A leucine near the end of a helix lies at the heart of this site, with a second helix on one side and a loop running toward the C-terminus on the other. The target is a ribbon-helix-helix domain-containing protein from Alphaproteobacteria, and the binder is an antibody Fv. All structures and effects on binding here are computed, reflecting a prediction of the interface rather than any measurement.

Target: MNVKRSLSLAGHRTSLALEPEFWTAAESLAGQRGQSLAAFVLDIDRTRGARNLASAVRVAVLADLTAPQRAVSSS

Starting Fv: VH: QVQLVQSGAEVKKPGSSVKVSCKASGGSLSDHAVIWVRQAPGQGLEWMGRIVPIIGLTNYAQKFQGRVTITADKSTTTAYMELSSLRSEDTAVYYCARAGNLNSSSGGGDWGQGTLVTVSS VL: DIQMTQSPSTLSASVGDRVTITCRASQSIYSNLAWYQQKPGKAPKLLIYKASTLQSGVPSRFSGSGSGTEFTLTISSLQPDDFATYYCQQSYTPVGTFGQGTKLEIK

Predicted complex (target, then binder):
């Protein structure tokens, strides 16, 4: 079931609803990049084009989790 | 600090299956990938598979595709590896390891103690 | 799956020696390479990740270098505790791969 959260994206408040698993993944991936959750979502918002923001975030999370690694720091 | 505690040694007949457990003590597996690795006697390390526990996403080495199933119980701190259609060459110590982040395929710094699986007739 | 090839397979050395172990990837893995030490009957121990970052608690005589397809592990002054088998592992793809190992033996 979706969980709604409010984020400040480039100075504008945006409401976003995602499943809990996607919030956990987004927070983890943002942390890996040294970003706040809002900054992570903002990057996606800027590149999504016409795609719905929730859909764009879910797709970005899926792409990140399945892609080869490049600059991600981890042991 | 997390500790990974694996289930005990098993002796299996050819053609059967084995399911090895890996329990995180003092933590959760939900925010770290879990990697399974085996080592046959006198041989090197062999990467078998990875699970991203929060979504159940798995990836398997081509050699094990179709025979290995990795799962995680999201209500507990335990991951499982099941290897089917066992052969004598599957005799090995099986390790679980916790990666440093959600989706790494690296074994990382946290390893279980290993589980010896012996396949003999 | 990406193939990882280590050389040499076996290395004989004395306490105090400088030793170098090489790992090659079948395609660029950038810096997604870890080194492990394993002693008989024990789980592998992480030494180095991201090609050159020393894991906490690992002695500074261990160092790693390289990127792309060729990587090295160097032990600057071998100690008795360092006789073991060493493995590299790529984590560039969601399917990881170990090298075949290098056994470091005394003399």
């Amino acid at each position: 079931m979706n969980v709604k959260r409010s984020l400040s994206l480039a100075g504008h408040r945006t409401s976003l609803a995602l499943e809990p698993e996607f919030w956990t993944a987004a927070e983890s991936l943002a942390g890996q990049r040294g970003q706040s959750l809002a900054a992570f979502v903002l990057d996606i918002d800027r590149t999504r084009g016409a795609r719905n923001l929730a859909s764009a975030v879910r797709v970005a999370v899926l792409a990140d989790l399945t892609a080869p690694q490049r600059a991600v720091s981890s042991s | 600090q997390v500790q990974l505690v694996q289930s005990g040694a098993e002796v299996k007949k050819p053609g059967s299956s084995v399911k090895v457990s890996c329990k995180a003590s003092g933590g959760s597996l939900s925010d770290h990938a879990v990697i399974w690795v085996r080592q046959a006697p006198g041989q090197g390390l062999e990467w078998m598979g990875r699970i991203v526990p929060i979504i159940g996403l798995t990836n398997y080495a081509q050699k094990f595709q179709g025979r290995v199933t990795i799962t995680a119980d999201k209500s507990t701190t335990t991951a499982y590896m099941e290897l089917s259609s066992l052969r004598s060459e599957d005799t090995a110590v099986y390790y679980c390891a916790r990666a440093g982040n959600l989706n790494s395929s690296s074994g990382g710094g946290d390893w279980g103690q290993g589980t010896l699986v012996t396949v003999s007739s | 799956d990406i193939q990882m090839t280590q050389s040499p397979s076996t290395l004989s050395a004395s306490v105090g020696d400088r030793v170098t172990i090489t790992c090659r990837a079948s395609q660029s893995i950038y810096s997604n390479l870890a080194w492990y030490q394993q002693k008989p009957g024990k789980a592998p121990k992480l030494l180095i990740y991201k090609a050159s970052t020393l894991q906490s608690g690992v002695p500074s005589r261990f160092s790693g270098s390289g990127s792309g397809t060729e990587f090295t592990l160097t032990i600057s002054s071998l100690q008795p505790d360092d006789f073991a088998t060493y493995y590299c592992q790529q984590s560039y793809t969601p399917v990881g791969t170990f090298g075949q190992g290098t056994k470091l033996e005394i003399k």

Numbering is sequential along each chain, with no antibody scheme. At the start, the heavy chain covers the target's helices around Ala25, Gln32 and that leucine, Leu65, while the light chain follows the loop from Ala67 onward. Each step mutates the baseline, meaning the best design so far.

The first step is light-chain Y92V. This CDR-L3 tyrosine lies against target Pro68 and Gln69, and its backbone hydrogen bonds to that of Gln69. With Y92V, the predicted hold on the target loosens. No reliable pose emerges, but valine probably cannot cover the proline as a broad ring does.

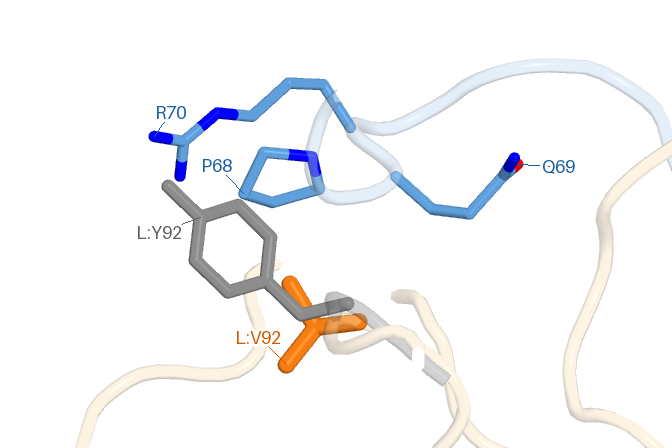
Light-chain Y92V beside target Pro68, Gln69 and Arg70, with the old side chain gray, the new one orange and target residues blue. In every panel, a dashed line is a polar contact in that particular model; the discussion ignores those that don't recur across predictions.

Next, heavy-chain I54N accompanies light-chain Y92F. Ile54, in CDR-H2, touches target Ala25, and the tyrosine again starts on Pro68 and Gln69. The result is a predicted loss of affinity, with the binding mode uncertain. Either a polar amide facing alanine or the missing tyrosine hydroxyl could be responsible.

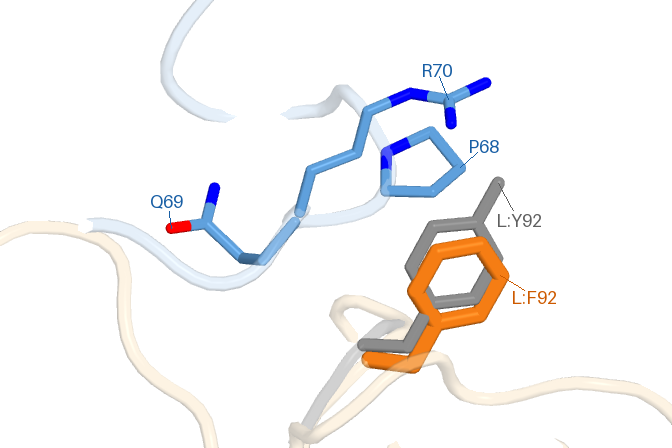
Light-chain Y92F with target Pro68, Gln69 and Arg70.

Heavy-chain N101S/L102D changes CDR-H3, where Asn101 meets target Gln32 and Leu102 sits among target Ala25, Ser28 and Leu65. The modelled interaction suffers badly. There is no trustworthy structure to inspect, though a carboxylate would plausibly be costly to bury on this largely nonpolar patch.

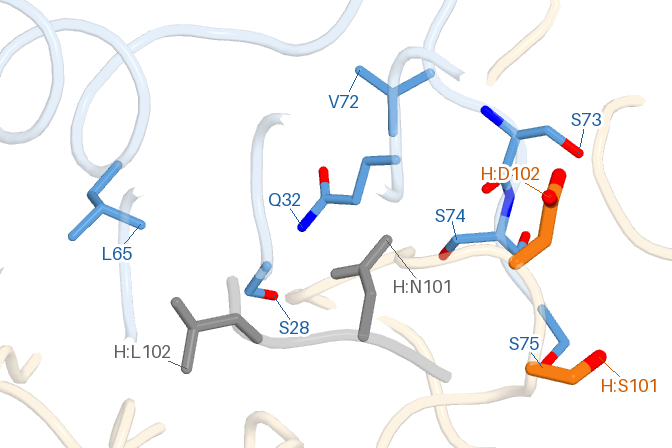
Heavy-chain N101S/L102D laid onto the baseline pose, near target Ser28, Gln32 and Leu65.

Light-chain Y30K/Y92V replaces two tyrosines: Tyr30, against target Arg70, and Tyr92, over target Pro68 and Gln69. One would expect this variant to bind more weakly than the baseline. Its placement is unresolved. Y92V is already unfavorable alone, so any penalty for bringing lysine near arginine remains conjecture.

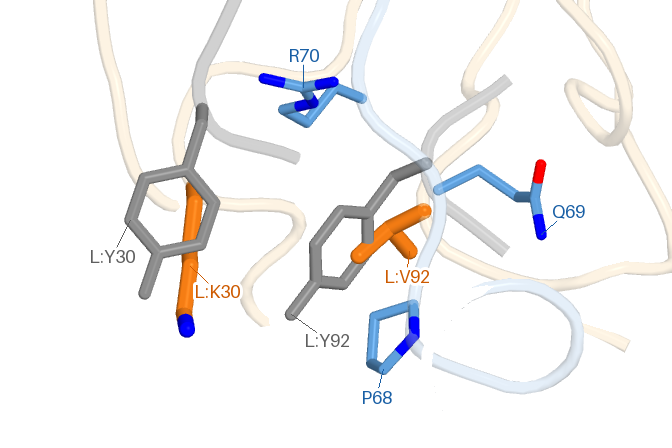
Light-chain Y30K/Y92V with target Pro68, Gln69 and Arg70.

Heavy-chain L102F comes with light-chain Y49H. The leucine bridges target Ala25, Ser28 and Leu65, and the framework tyrosine rests on target Ser74 and Ser75. The pair is predicted to be detrimental to binding. No dependable contacts can be read; phenylalanine may be too bulky between the helices, or histidine may support the target's tail less well.

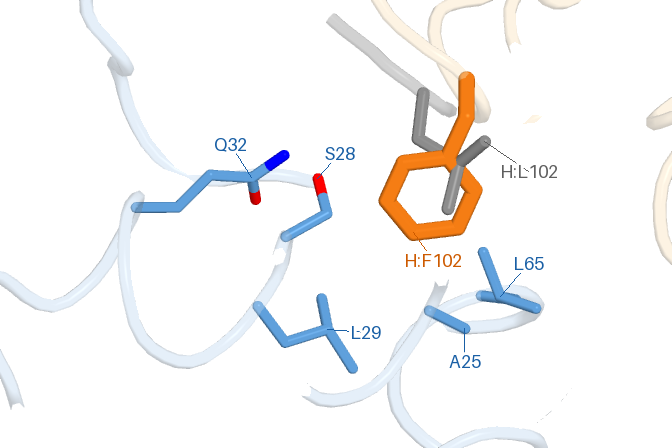
Heavy-chain L102F among target Ala25, Ser28, Leu29, Gln32 and Leu65.

The following step joins heavy-chain I54A/G100I to light-chain P94E. On the target, Ile54 contacts Ala25, Gly100 grazes Ser75, and Pro94 leans on Ala67. The computed hold loosens sharply, and the complex has no well-defined arrangement. Replacing a glycine and a proline could reshape both CDR3 loops, but the cost cannot be assigned to any one mutation.

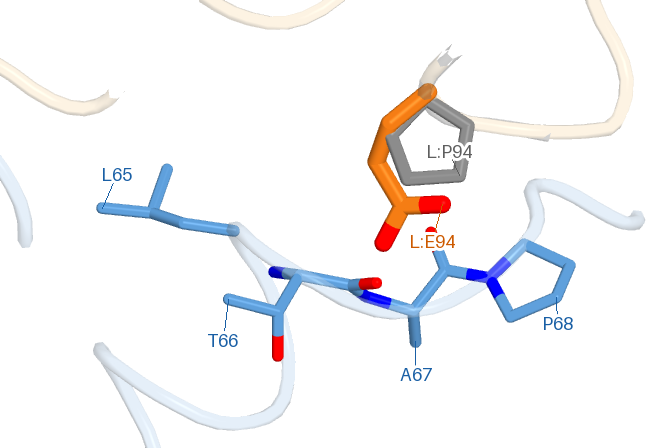
Light-chain P94E laid onto the baseline pose, beside target Leu65, Thr66, Ala67 and Pro68.

Light-chain S31T/N32A alters CDR-L1, where Ser31 has no consistent partner and Asn32 only brushes target Gln69, Arg70 and Val72. Predicted affinity falls. Such faint contacts explain little, and the variant gives no clear pose, though alanine would have less reach toward the loop and no side-chain hydrogen bonding.

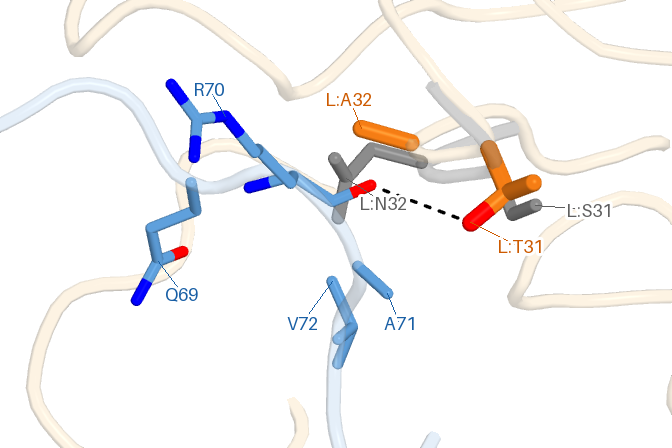
Light-chain S31T/N32A with target Gln69, Arg70, Ala71 and Val72.

Heavy-chain L57W is paired with light-chain Y92F. The leucine lies on target Leu65 and Thr66, the tyrosine on Pro68 and Gln69. The predicted interaction suffers, leaving the geometry in doubt. Tryptophan may crowd the helix end, although Y92F is never tested alone. The starting design remains the baseline.

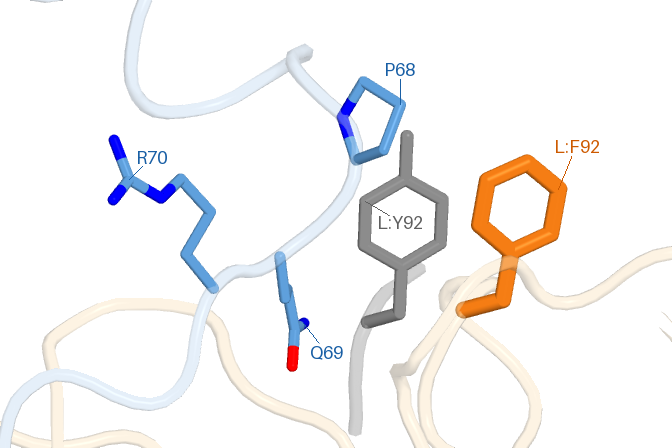
Light-chain Y92F alongside target Pro68, Gln69 and Arg70.

In heavy-chain D31K/I54V, Asp31 of CDR-H1 starts without a lasting contact, and Ile54 touches target Ala25. One would expect this variant to bind more tightly, and it becomes the baseline. Val54 now meets target Thr24, while Lys31 skims target Ser28 and Gln32. Elsewhere in the heavy chain, Arg50 hydrogen bonds to the target's Leu65 backbone, Ile55 reaches target Glu21, and Leu102 trades target Ser28 for Leu29. A smaller but still hydrophobic residue may let the heavy chain settle differently, and the charge reversal may also contribute.

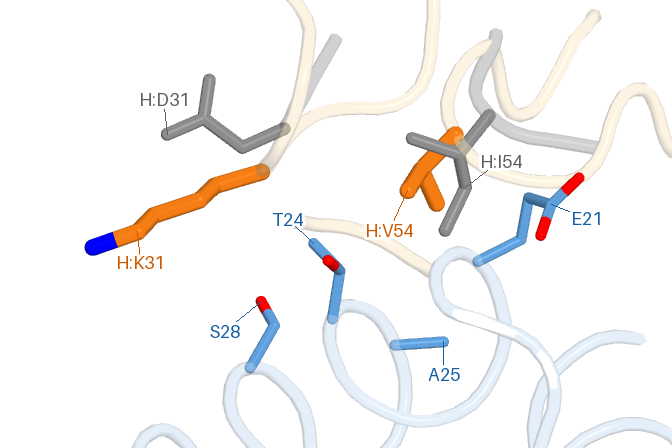
Heavy-chain D31K/I54V with target Glu21, Thr24, Ala25 and Ser28.

Light-chain Y30Q/Y92M substitutes flexible side chains for the rings lying on target Arg70 and on Pro68 and Gln69, respectively. It is predicted to be detrimental relative to the new baseline. Gln30 contacts target Ala71 and hydrogen bonds to its backbone. Met92 keeps the backbone pairing with target Gln69 but loses the ring's packing, and light-chain Asn32 loses a hydrogen bond it had been making to the Gln69 backbone. The new contacts apparently do not repay these losses.

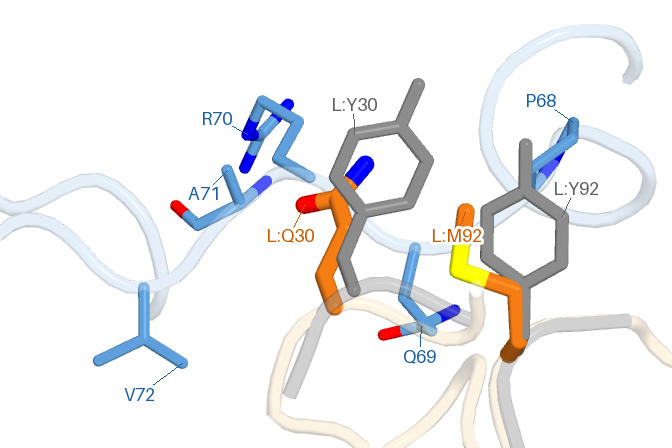
Light-chain Y30Q/Y92M along the target loop from Pro68 to Val72.

Heavy-chain I55L moves a methyl branch in a residue touching target Glu21 and Leu65. The predicted hold tightens, and the mutation is kept. Leu55 lies against target Glu21 and Phe22; heavy-chain Val54 also picks up Glu21, while heavy-chain Leu57 lets go of target Thr66. With size unchanged, the gain probably comes from shape, as leucine presents its forked tip to the phenylalanine.

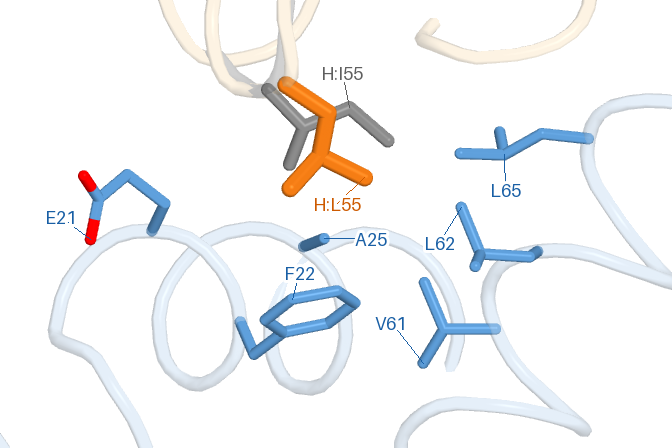
Heavy-chain I55L among target Glu21, Phe22, Ala25, Val61, Leu62 and Leu65.

Heavy-chain L55K is then combined with light-chain S91L/P94V. Leu55 covers target Glu21 and Phe22, Ser91 just reaches target Gln69, and Pro94 now rests on target Thr66. The predicted loss of affinity is large, and no credible pose results. Lysine might pair with the glutamate, but its surroundings would be mostly hydrophobic. The CDR-L3 mutations could equally be at fault.

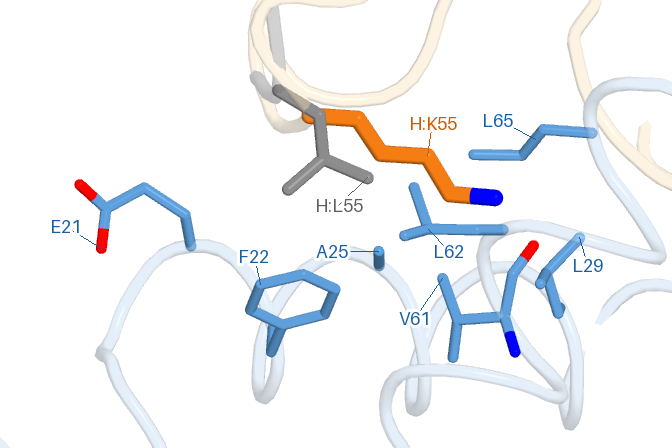
Heavy-chain L55K laid onto the baseline pose, near target Glu21, Phe22, Leu62 and Leu65.

Heavy-chain L57F and light-chain P94L enlarge the residues touching target Leu65 and Thr66, respectively. The modelled interaction suffers greatly. Both new side chains sit on Thr66, so position 57 has left Leu65. Heavy-chain Leu102 regains target Ser28, and heavy-chain Asn103 adds a hydrogen bond to the target's Asp64 backbone. Losing the leucine contact, or the proline's rigidity, may outweigh those additions.

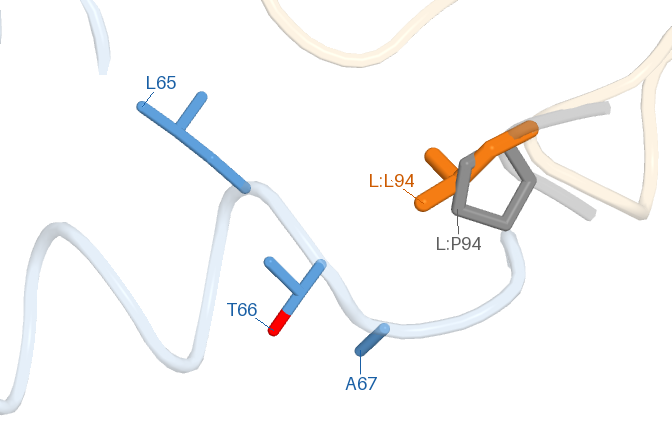
Light-chain P94L with target Leu65, Thr66 and Ala67.

Another step couples heavy-chain L57I with light-chain S91P. The leucine contacts target Leu65, and the serine lies at the fringe of target Gln69. One would expect tighter binding than the baseline, so both mutations carry forward. Ile57 retains Leu65 and adds target Leu62, whereas Pro91 still only grazes Gln69. Better hydrophobic fit and a stiffer CDR-L3 are both plausible causes.

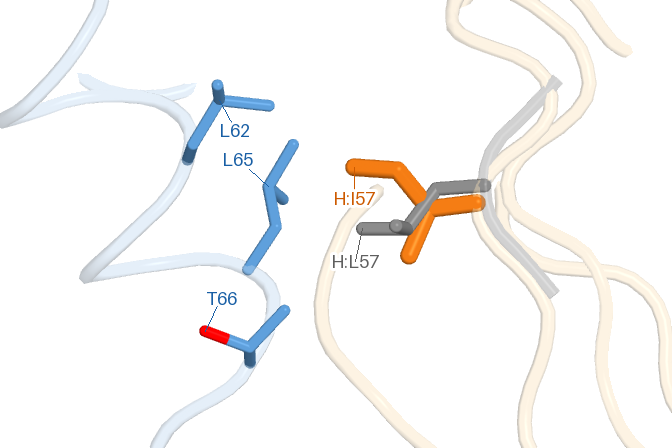
Heavy-chain L57I with target Leu62, Leu65 and Thr66.

Heavy-chain N103T/S104M arrives with light-chain N32Y. Asn103 hydrogen bonds to target Gln32, Asp64 and Gln69 and touches Leu65; Ser104 and Asn32 bond to the target backbone at Ser75 and Gln69, respectively. The combination is predicted to be beneficial and becomes the baseline. Thr103 keeps the bonds to both glutamines and lies against Gln32, giving up Asp64 and Leu65, while Met104 hardly reaches Gln69. Tyr32 spreads over target Gln69 and Arg70 and hydrogen bonds to the Arg70 backbone.

Nearby, the backbone of light-chain Pro91 gains a bond to target Gln69, and heavy-chain Ile57 exchanges target Leu62 for Thr66. Light-chain Tyr49 and Lys50 release target Ser75 and Ser73. A closer fit around Gln69 seems worth more than those tail contacts, though the three mutations cannot be separated.

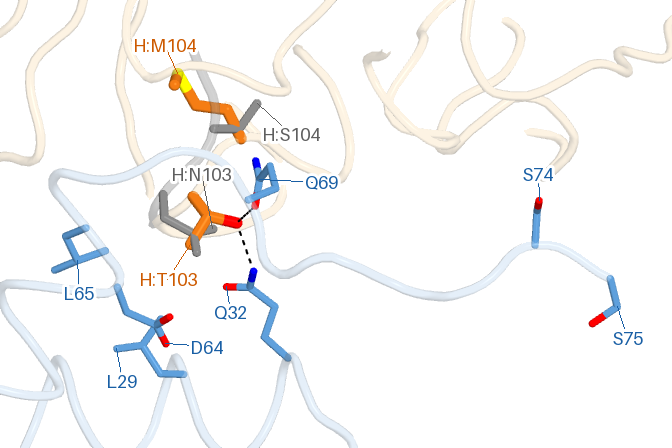
Heavy-chain N103T/S104M with target Gln32, Asp64, Leu65, Gln69 and Ser75.

Light-chain Y32W enlarges the ring that covers target Gln69 and Arg70 and bonds to the latter's backbone. The predicted hold loosens, so tyrosine stays. Tryptophan preserves the hydrogen bond and the Gln69 contact but no longer lies against Arg70, suggesting that the indole matches this stretch less well.

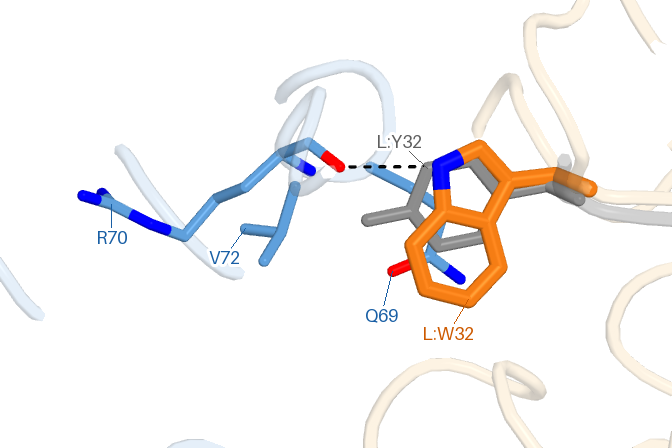
Light-chain Y32W with target Gln69, Arg70 and Val72.

The best design overall carries heavy-chain D31K/I54V/I55L/L57I/N103T/S104M and light-chain N32Y/S91P. It is predicted to bind far better than the start, with a confidently modelled interface.

Final Fv: VH: QVQLVQSGAEVKKPGSSVKVSCKASGGSLSKHAVIWVRQAPGQGLEWMGRIVPVLGITNYAQKFQGRVTITADKSTTTAYMELSSLRSEDTAVYYCARAGNLTMSSGGGDWGQGTLVTVSS VL: DIQMTQSPSTLSASVGDRVTITCRASQSIYSYLAWYQQKPGKAPKLLIYKASTLQSGVPSRFSGSGSGTEFTLTISSLQPDDFATYYCQQPYTPVGTFGQGTKLEIK

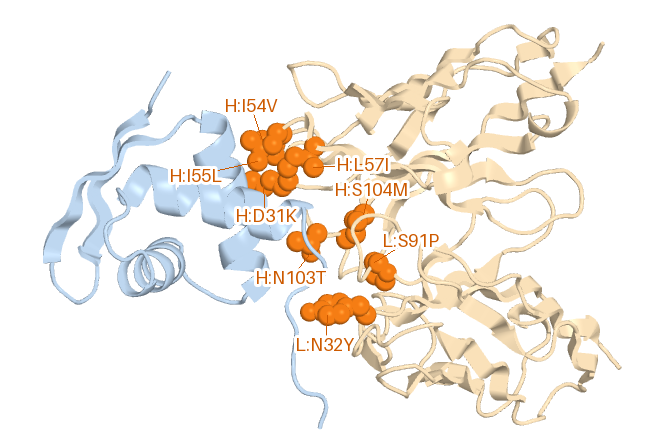
The whole final complex, with the target pale blue, the binder pale orange and side chains that differ from the start as orange spheres.

On the target's helices, the predictions favor modestly sized aliphatic side chains from the heavy chain: Val54 against Glu21 and Thr24, Leu55 against Glu21 and Phe22, Ile57 against Leu65 and Thr66, and Leu102 among Ala25, Ser28 and Leu65. Polar heavy-chain residues border this patch, with Lys31 on target Thr24, Arg50 bonding to the Leu65 backbone, and Thr103 linking target Gln32 and Gln69.

On the target's loop, they favor light-chain tyrosines and prolines: Tyr92 over Pro68 and Gln69, Tyr32 over Gln69 and Arg70, Tyr30 at Ala71, Pro91 bonding through its backbone to Gln69, and Pro94 against Thr66 and Ala67.

Single mutations give the firmest guidance, favoring leucine over isoleucine at heavy-chain 55 and arguing against valine at light-chain 92 or tryptophan at light-chain 32. More tentatively, since these changes appear only in combinations, the predictions favor avoiding charges at heavy-chain 55 and 102, aromatic rings at heavy-chain 57 and 102, and replacement of light-chain Tyr30 or Pro94.